# Varying a nanobody against an AAA family ATPase

A tyrosine flanked by other aromatic residues marks a helical face of an AAA family ATPase from Peptostreptococcaceae, the target of this nanobody. The effects described here, structures and outcomes alike, are computed predictions that no experiment has checked.

Target, possibly a single domain: MSKVIMMCGVCGSGKTTFAKKKEKEGFIRISIDEEMWKLYGARGIDYPNDNYEELSSIVESKLQNDIVNYIKEDKNLVIDFSFWNKSTRKYYKNFLEELGADIQLIYLKIDKETLKKRIESRNKNHDANSQFIDEKTFEMYYNGFEEPKDEGEVVITFFDK

Starting nanobody: QVQLVESGGGLVQVGGSLRLSCVVSGSDFRHARVGWYRQAPGKRREMVADILTPVLTDYAGSVKGRFTISRDNAKKTSYLQMNNVKPEDTGVYYCRLDSDDEYWGQGTQVTVSS

In silico complex, binder last:
């Protein structure tokens, strides 16, 4: 039976760092942001922003096929996607349950001020996981985030990452 | 608002083929289960096929091997390919979207004639 971790948290909460630690433990890490970067490069530089929804749809379908194959091979997975809304989390739980996986939703719940500081530091980097986020965009992501409640989530709070 | 619009229905001869389409707006289509249901006069609405991902599909026994459900997430569209149709396939075909709530289209009529 495959163990599958679904990562949940606002930008800057440490989802990718947590997922990479699981990867070192033998989990296969599935990341839509990294796959997009590998295939198409930087959003808004190497392809137009208007193409993002179409390209990410193709990439997500590819990764869903990979997930099916890995679960058939009895592999453990950590899925580092943007699970910011309830309907997407429900969809993936249904998908993974139909495959017979043992699912754990992990919610990294970090206070707003700590998130802001982490984003400011991260903005100095240039990789798939360090997209620049100004304060206005951060406020939009933070306020739009649909916090999991009664979804079987395990809540983790970090003061030091 | 979530809207589902079915099209492609009509008259088809026994043994023929027809392709139904369901275009969805106002939702996160690619993160929802899509289903096709049908209702003949005087009967309950019954499941025909559903699709969760392009590779996770399910079919009613009466249509297995003859019908194929698919989805194009970029176009927010689901298709039902109906091959080798039979008189019992006659009815109104409804698209269903199951996400945080359940949404239905208004239906498209399929009539199989001999």
């Amino acid at each position: 039976m495959s163990k599958v971790i679904m990562m949940c948290g606002v930008c800057g909460s440490g989802k990718t760092t947590f997922a990479k630690k699981k990867e070192k433990e033998g989990f296969i890490r599935i990341s839509i942001d990294e796959e997009m970067w590998k295939l198409y490069g930087a959003r808004g530089i190497d392809y137009p922003n208007d193409n993002y929804e179409e390209l990410s749809s193709i990439v997500e379908s590819k990764l869903q096929n990979d997930i099916v194959n890995y679960i058939k091979e009895d592999k453990n997975l950590v899925i580092d996607f943007s699970f910011w809304n309830k309907s997407t989390r429900k969809y993936y739980k249904n998908f993974l349950e139909e495959l017979g996986a043992d699912i754990q939703l992990i919610y990294l719940k970090i206070d707003k001020e700590t998130l802001k500081k982490r984003i400011e530091s991260r903005n100095k980097n240039h990789d798939a996981n360090s997209q620049f986020i100004d304060e206005k965009t951060f406020e939009m992501y933070y306020n739009g985030f649909e916090e999991p409640k009664d979804e079987g989530e395990v809540v983790i709070t970090f003061f030091d990452k | 608002q979530v809207q589902l619009v079915e099209s492609g229905g009509g008259l088809v001869q026994v043994g023929g083929s027809l392709r139904l389409s369901c275009v969805v707006s106002g939702s996160d289509f690619r993160h929802a289960r899509v289903g096709w249901y049908r209702q003949a006069p005087g009967k309950r609405r019954e499941m025909v096929a559903d699709i969760l991902t392009p590779v996770l599909t399910d079919y009613a026994g009466s249509v297995k091997g003859r019908f194929t459900i698919s989805r194009d997430n970029a176009k927010k569209t689901s298709y039902l390919q109906m091959n080798n149709v039979k008189p019992e396939d006659t009815g109104v075909y409804y698209c269903r979207l199951d996400s945080d709530d359940e949404y239905w289209g208004q239906g498209t009529q399929v009539t199989v004639s001999s």

Residues are numbered sequentially along each chain. The target's tyrosine, Tyr91, lay against the binder's CDR1 and CDR2 loops, with CDR3 nearby. Each variant was built from and compared with the working design, the best so far.

## R33Y

Binder Arg33, in CDR1, formed a salt bridge with target Glu98. The complex bearing R33Y was predicted to be far looser than the starting one. No reliable binding arrangement emerged, possibly because a neutral tyrosine could not replace the charge pair.

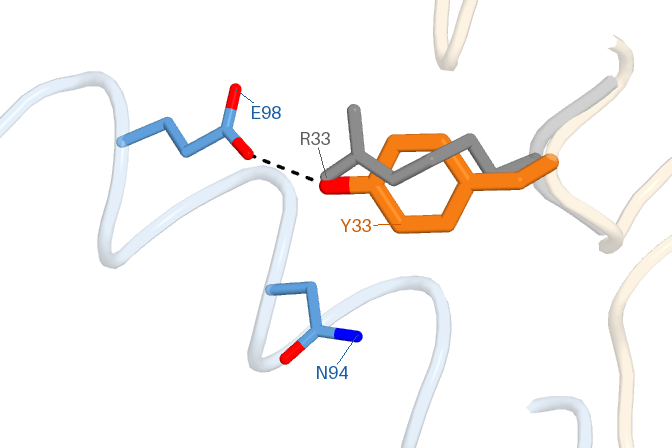
R33Y near target Asn94 and Glu98, with the old side chain gray, the new one orange and target residues blue. Each close-up shows one of several predicted models, with close polar atoms joined by dashes; only those that persist from model to model count as bonds in the text.

## P54Y + S99H

Binder Pro54, in CDR2, grazed target Ser61 and Gln64, while Ser99, in CDR3, hydrogen-bonded through its backbone to target Lys90. With P54Y + S99H, predicted binding stayed about level. Tyr54 rested on Ser61, and His99 exchanged the Lys90 bond for packing and a hydrogen bond with target Ser87. Gains and losses may have cancelled, and neither replacement was kept.

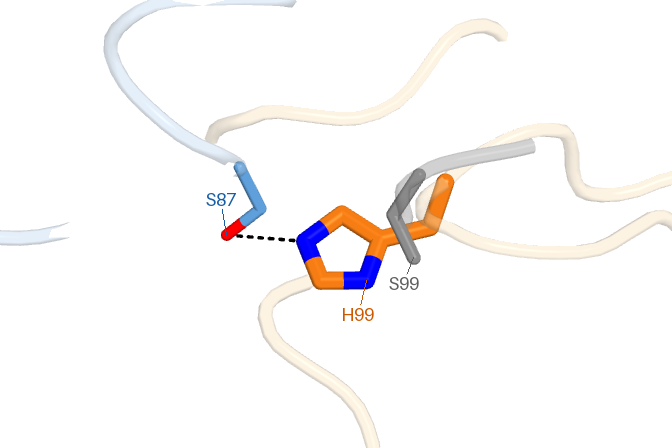
S99H beside target Ser87.

## H31M

Binder His31, in CDR1, hydrogen-bonded to target Glu60 and Thr88 and lay against both, as well as Tyr91. Grafting H31M onto the working design greatly loosened its modelled grip. The variant could not be placed with confidence, perhaps because methionine offered neither a flat ring nor comparable hydrogen bonds.

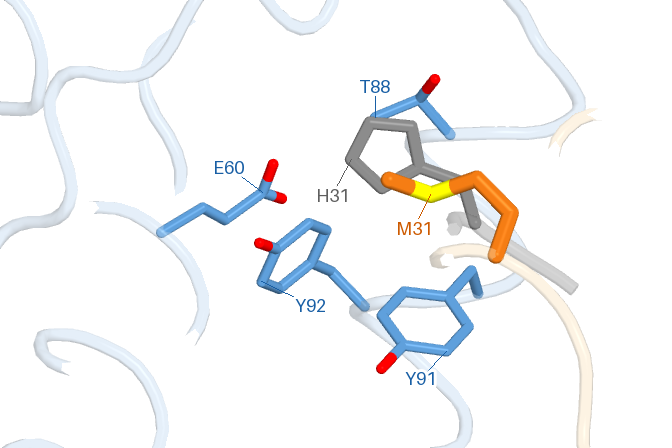
H31M among target Glu60, Thr88, Tyr91 and Tyr92.

## R30Y + R33K

Binder Arg30, in CDR1, paired with target Glu60, touched Ser57 and hydrogen-bonded to Ser56 and the Glu53 backbone. Arg33 paired with Glu98. The complex carrying R30Y + R33K was likely much looser, and its geometry was uncertain. Lysine preserved the charge with a shorter reach, but the loss could not be assigned to either replacement.

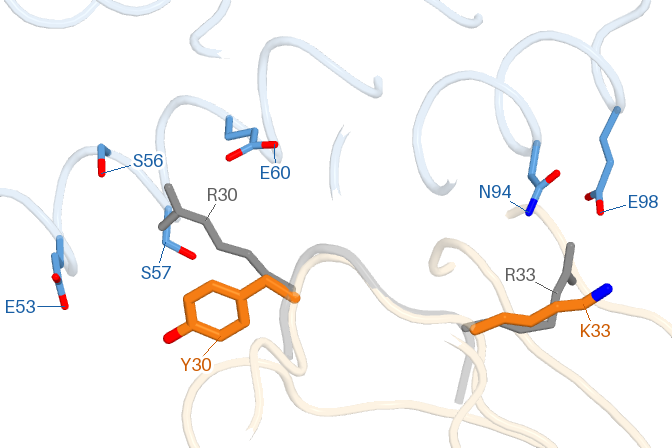
R30Y + R33K with target Glu53, Ser56, Ser57, Glu60, Asn94 and Glu98.

## L52N + T53Q

In CDR2, binder Leu52 nestled against target Tyr91, Asn94 and Phe95, with a backbone hydrogen bond to Tyr91. Its neighbour Thr53 also touched Phe95. Predicted binding fell steeply with L52N + T53Q, and no dependable model of the complex resulted. Two polar amides probably suited this aromatic patch poorly, though their separate effects were unknown.

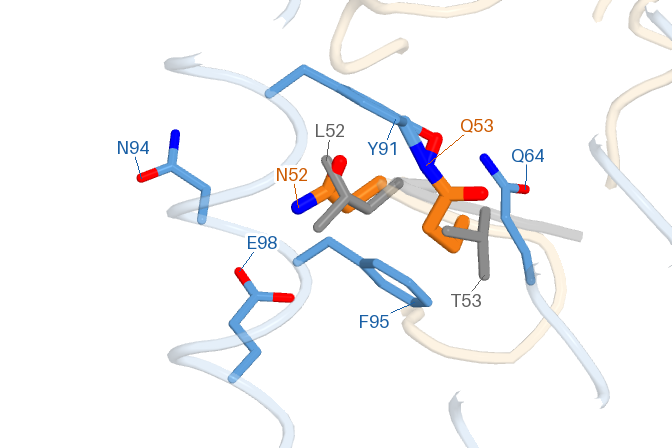
L52N + T53Q near target Gln64, Tyr91, Asn94, Phe95 and Glu98.

## T53A

The next replacement changed only binder Thr53, which leaned on target Phe95. Introducing T53A improved the computed grip, and this became the working design. Ala53 still touched Phe95, while binder Arg30 moved a hydrogen bond from the target's Glu53 backbone to that of Ser56. A methyl group apparently sufficed, and may have avoided burying a hydroxyl against the ring.

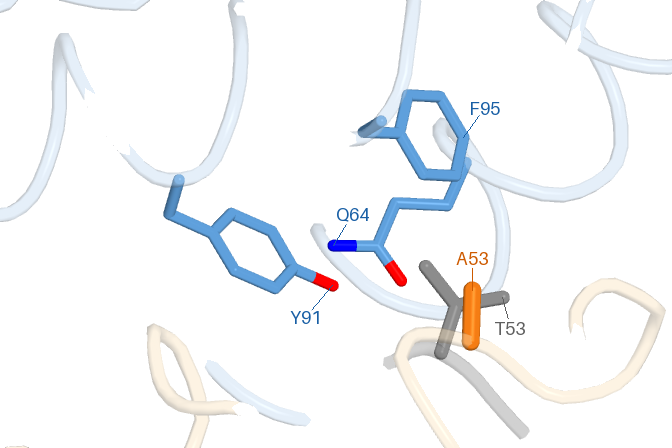
T53A beside target Gln64, Tyr91 and Phe95.

## L52F

Binder Leu52 still lay against target Tyr91, Asn94 and Phe95. With L52F, the complex was expected to be looser than with the working design. Phe52 retained the backbone bond and the contacts with Tyr91 and Asn94, but touched Glu98 instead of Phe95. Binder His31 gained contact with target Tyr92. The rigid ring seemingly fitted less well than branched leucine.

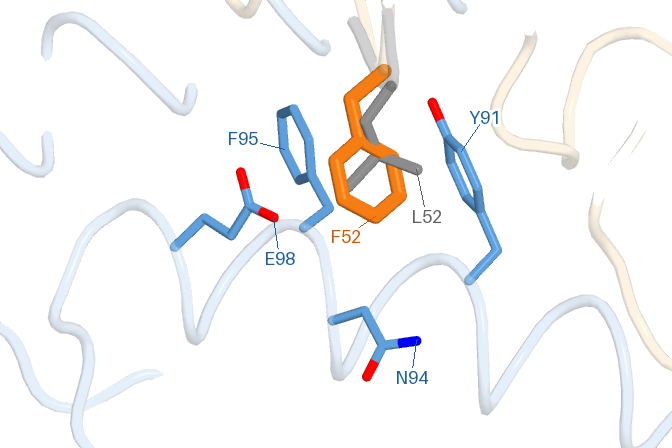
L52F against target Tyr91, Asn94, Phe95 and Glu98.

## R30N + S99N

Binder Arg30 engaged target Ser56, Ser57 and Glu60, whereas Ser99 now only brushed Lys90. Predicted binding rose with R30N + S99N, and both were carried forward. Asn30 gave up the salt bridge and hydrogen-bonded to Ser57. Asn99 touched target Ser87 and bonded through its backbone to Lys90. Binder Asp100 also gained a salt bridge with Lys90, and Leu52 reached Glu98. Better seating of CDR3 may have helped, but neither replacement was tested alone.

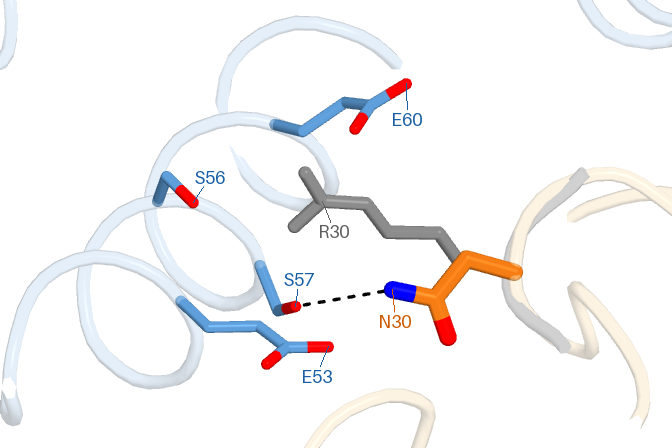
R30N near target Glu53, Ser56, Ser57 and Glu60.

## H31Y

Binder His31 now hydrogen-bonded to target Glu60 and packed against it, Thr88, Tyr91 and Tyr92. Adding H31Y weakened the modelled hold on the target. Tyr31 made the same contacts, so they offered little explanation, although binder Leu52 lost touch with Glu98. The larger ring may have nudged the binder out of position.

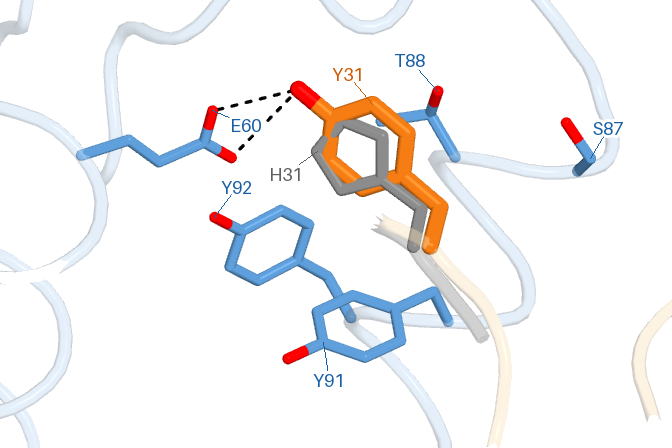
H31Y among target Glu60, Ser87, Thr88, Tyr91 and Tyr92.

## R33Y with Asn30, Ala53 and Asn99

Binder Arg33 had kept its salt bridge with target Glu98 in the updated working design. The complex bearing R33Y was predicted to be much looser. Tyr33 hydrogen-bonded to Glu98, binder Leu52 lost contact with that residue, and binder Ala74 came to touch target Ile58. A neutral hydrogen bond was apparently a poor substitute for the charge pair.

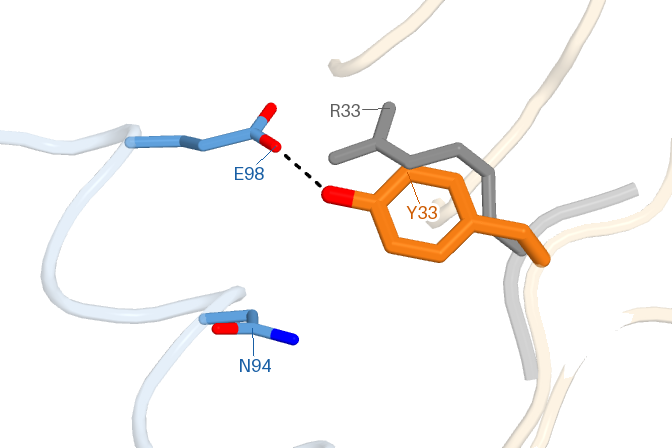
R33Y beside target Asn94 and Glu98.

## D100M

Binder Asp100, in CDR3, touched target Ser87 and formed a salt bridge with Lys90. With D100M, computed binding went up, making this the working design. Met100 lay along target Lys86, Ser87 and Lys90. Lysine has a long hydrocarbon stem beneath its charged tip, and covering such stems may have been worth more than an exposed salt bridge.

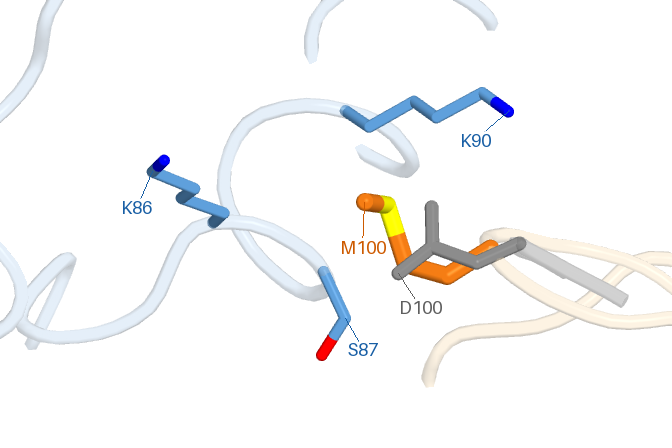
D100M alongside target Lys86, Ser87 and Lys90.

## L52S

Binder Leu52 now packed against target Tyr91, Asn94, Phe95 and Glu98. Grafting L52S onto the working design sharply loosened its predicted grip. Ser52 kept the backbone bond to Tyr91 and added a hydrogen bond to Glu98, but the packing vanished. Serine was probably too small and polar to cover this surface.

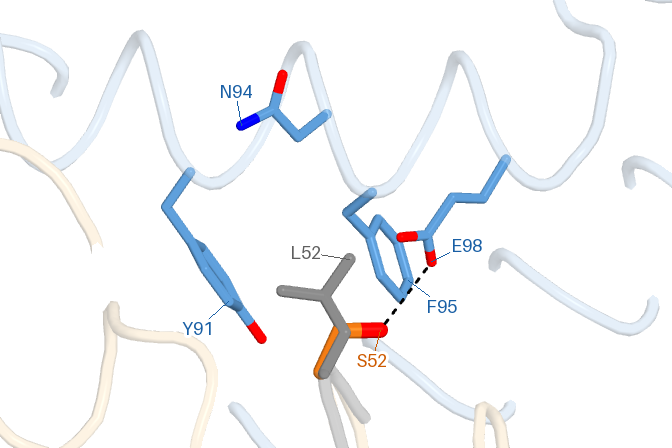
L52S facing target Tyr91, Asn94, Phe95 and Glu98.

## R33Y with Met100

With Met100 in place, binder Arg33 still paired with target Glu98. The complex containing R33Y was likely far looser than with the working design. Tyr33 again made a hydrogen bond to Glu98, and binder Leu52 again lost that contact. The same result in three backgrounds suggested that the charge pair mattered.

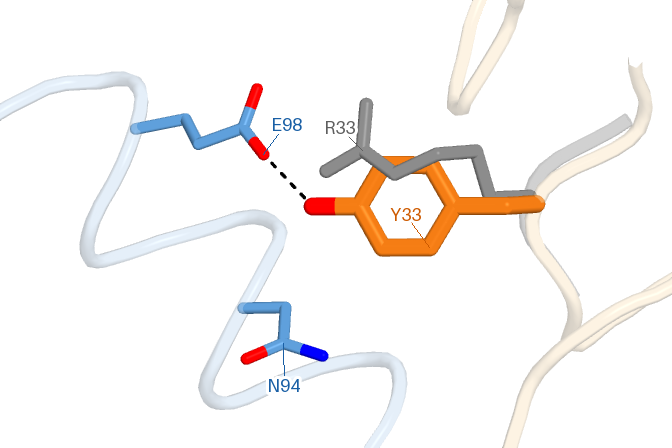
R33Y near target Asn94 and Glu98.

## N99F

Binder Asn99 now hydrogen-bonded to the backbone of target Ser87 and, through its own backbone, to Lys90. Predicted binding dropped heavily with N99F. Phe99 kept the Lys90 bond but merely rested on Ser87. Binder Met100 lost its packing with Lys90, and binder Leu56 with Glu98. The bulky ring, unable to replace the amide's hydrogen bond, may have displaced neighbouring contacts.

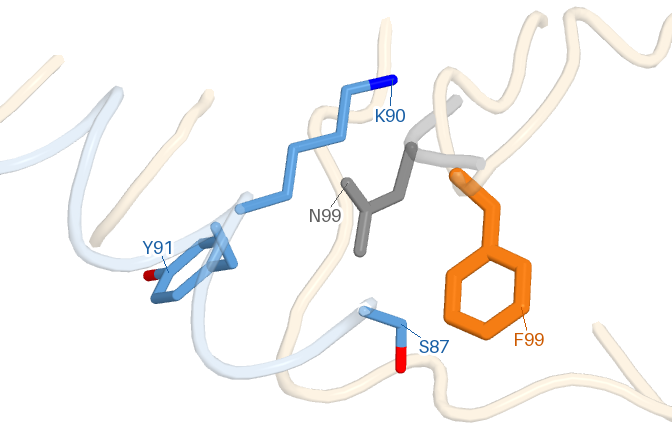
N99F near target Ser87, Lys90 and Tyr91.

## P54L + M100R

Binder Pro54 skimmed target Gln64 and Asn65, while Met100 covered Lys86, Ser87 and Lys90. Introducing P54L + M100R greatly weakened the computed grip and left no trustworthy placement of the binder. Arginine may have been repelled by the lysines, or removing proline may have altered CDR2. The pair could not distinguish these explanations.

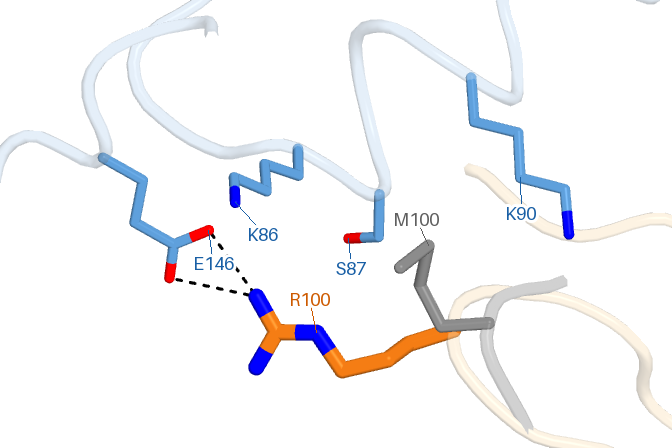
M100R near target Lys86, Ser87, Lys90 and Glu146.

## N99Y

Binder Asn99 linked CDR3 to target Ser87 and Lys90 by hydrogen bonds. The complex bearing N99Y was expected to be much looser. Tyr99 touched and hydrogen-bonded to Ser87, but its backbone bond to Lys90 was gone, as was the packing of binder Met100 on that lysine. As with phenylalanine, a large ring seemed to unsettle the loop.

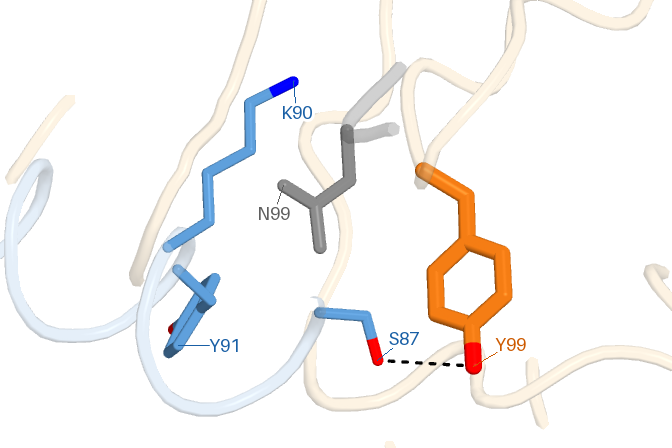
N99Y beside target Ser87, Lys90 and Tyr91.

## N99I

This replacement also concerned binder Asn99, with its bonds to target Lys90 and the Ser87 backbone. With N99I, predicted binding went down, though less than with phenylalanine or tyrosine. Ile99 preserved the Lys90 bond but lost the one to Ser87, and binder Leu52 slipped from Glu98. Isoleucine probably crowded the loop less than those rings, yet lacked a hydrogen-bonding side chain.

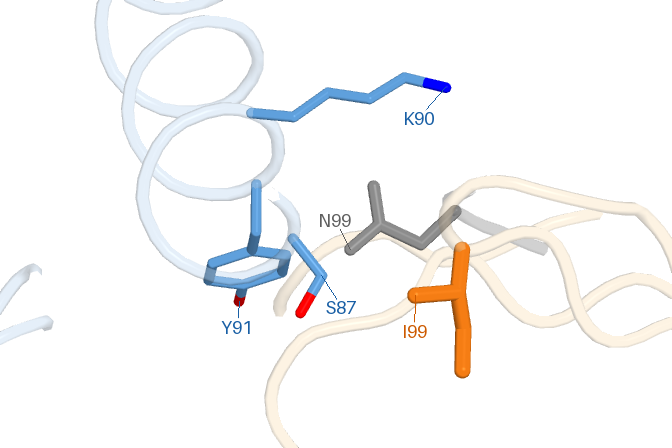
N99I near target Ser87, Lys90 and Tyr91.

## The resulting design and its target

The best design carried R30N + T53A + S99N + D100M. It was predicted to bind far better than the starting nanobody, through a confidently modelled interface.

Its sequence: QVQLVESGGGLVQVGGSLRLSCVVSGSDFNHARVGWYRQAPGKRREMVADILAPVLTDYAGSVKGRFTISRDNAKKTSYLQMNNVKPEDTGVYYCRLDNMDEYWGQGTQVTVSS

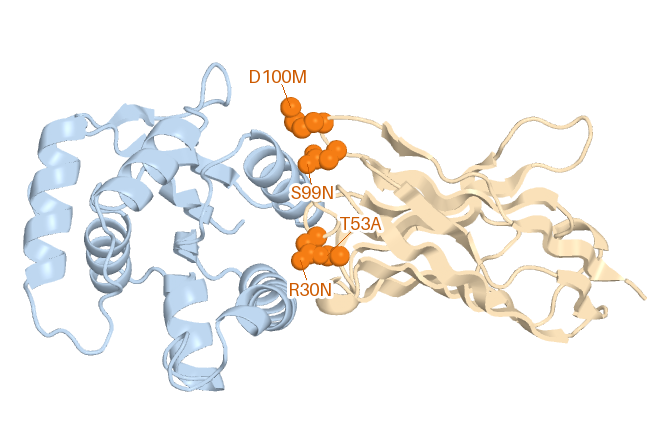
The final complex, with the target pale blue, the binder pale orange and side chains differing from the start shown as orange spheres.

The predictions favored closely fitted nonpolar side chains at the centre of the site: binder Leu52 against target Tyr91, Asn94 and Phe95, and a small Ala53 beside Phe95. Binder Val55 and Leu56 extended this patch to target Val68 and Leu99, but were never varied. Around it, the models preferred the compact, polar ring of binder His31 at target Glu60 and the positive charge of Arg33 at Glu98. Binder Asn30 could bond to target Ser57, although its own contribution was never isolated.

In CDR3, the predictions favored a small hydrogen-bonding amide at position 99, facing target Ser87, and flexible, nonpolar methionine at 100, along Lys86 and Lys90. They argued against serine or phenylalanine at binder position 52, methionine or tyrosine at 31, tyrosine at 33, and phenylalanine, tyrosine or isoleucine at 99. Arginine beside the target's lysines remained suspect, on the evidence of a paired replacement only.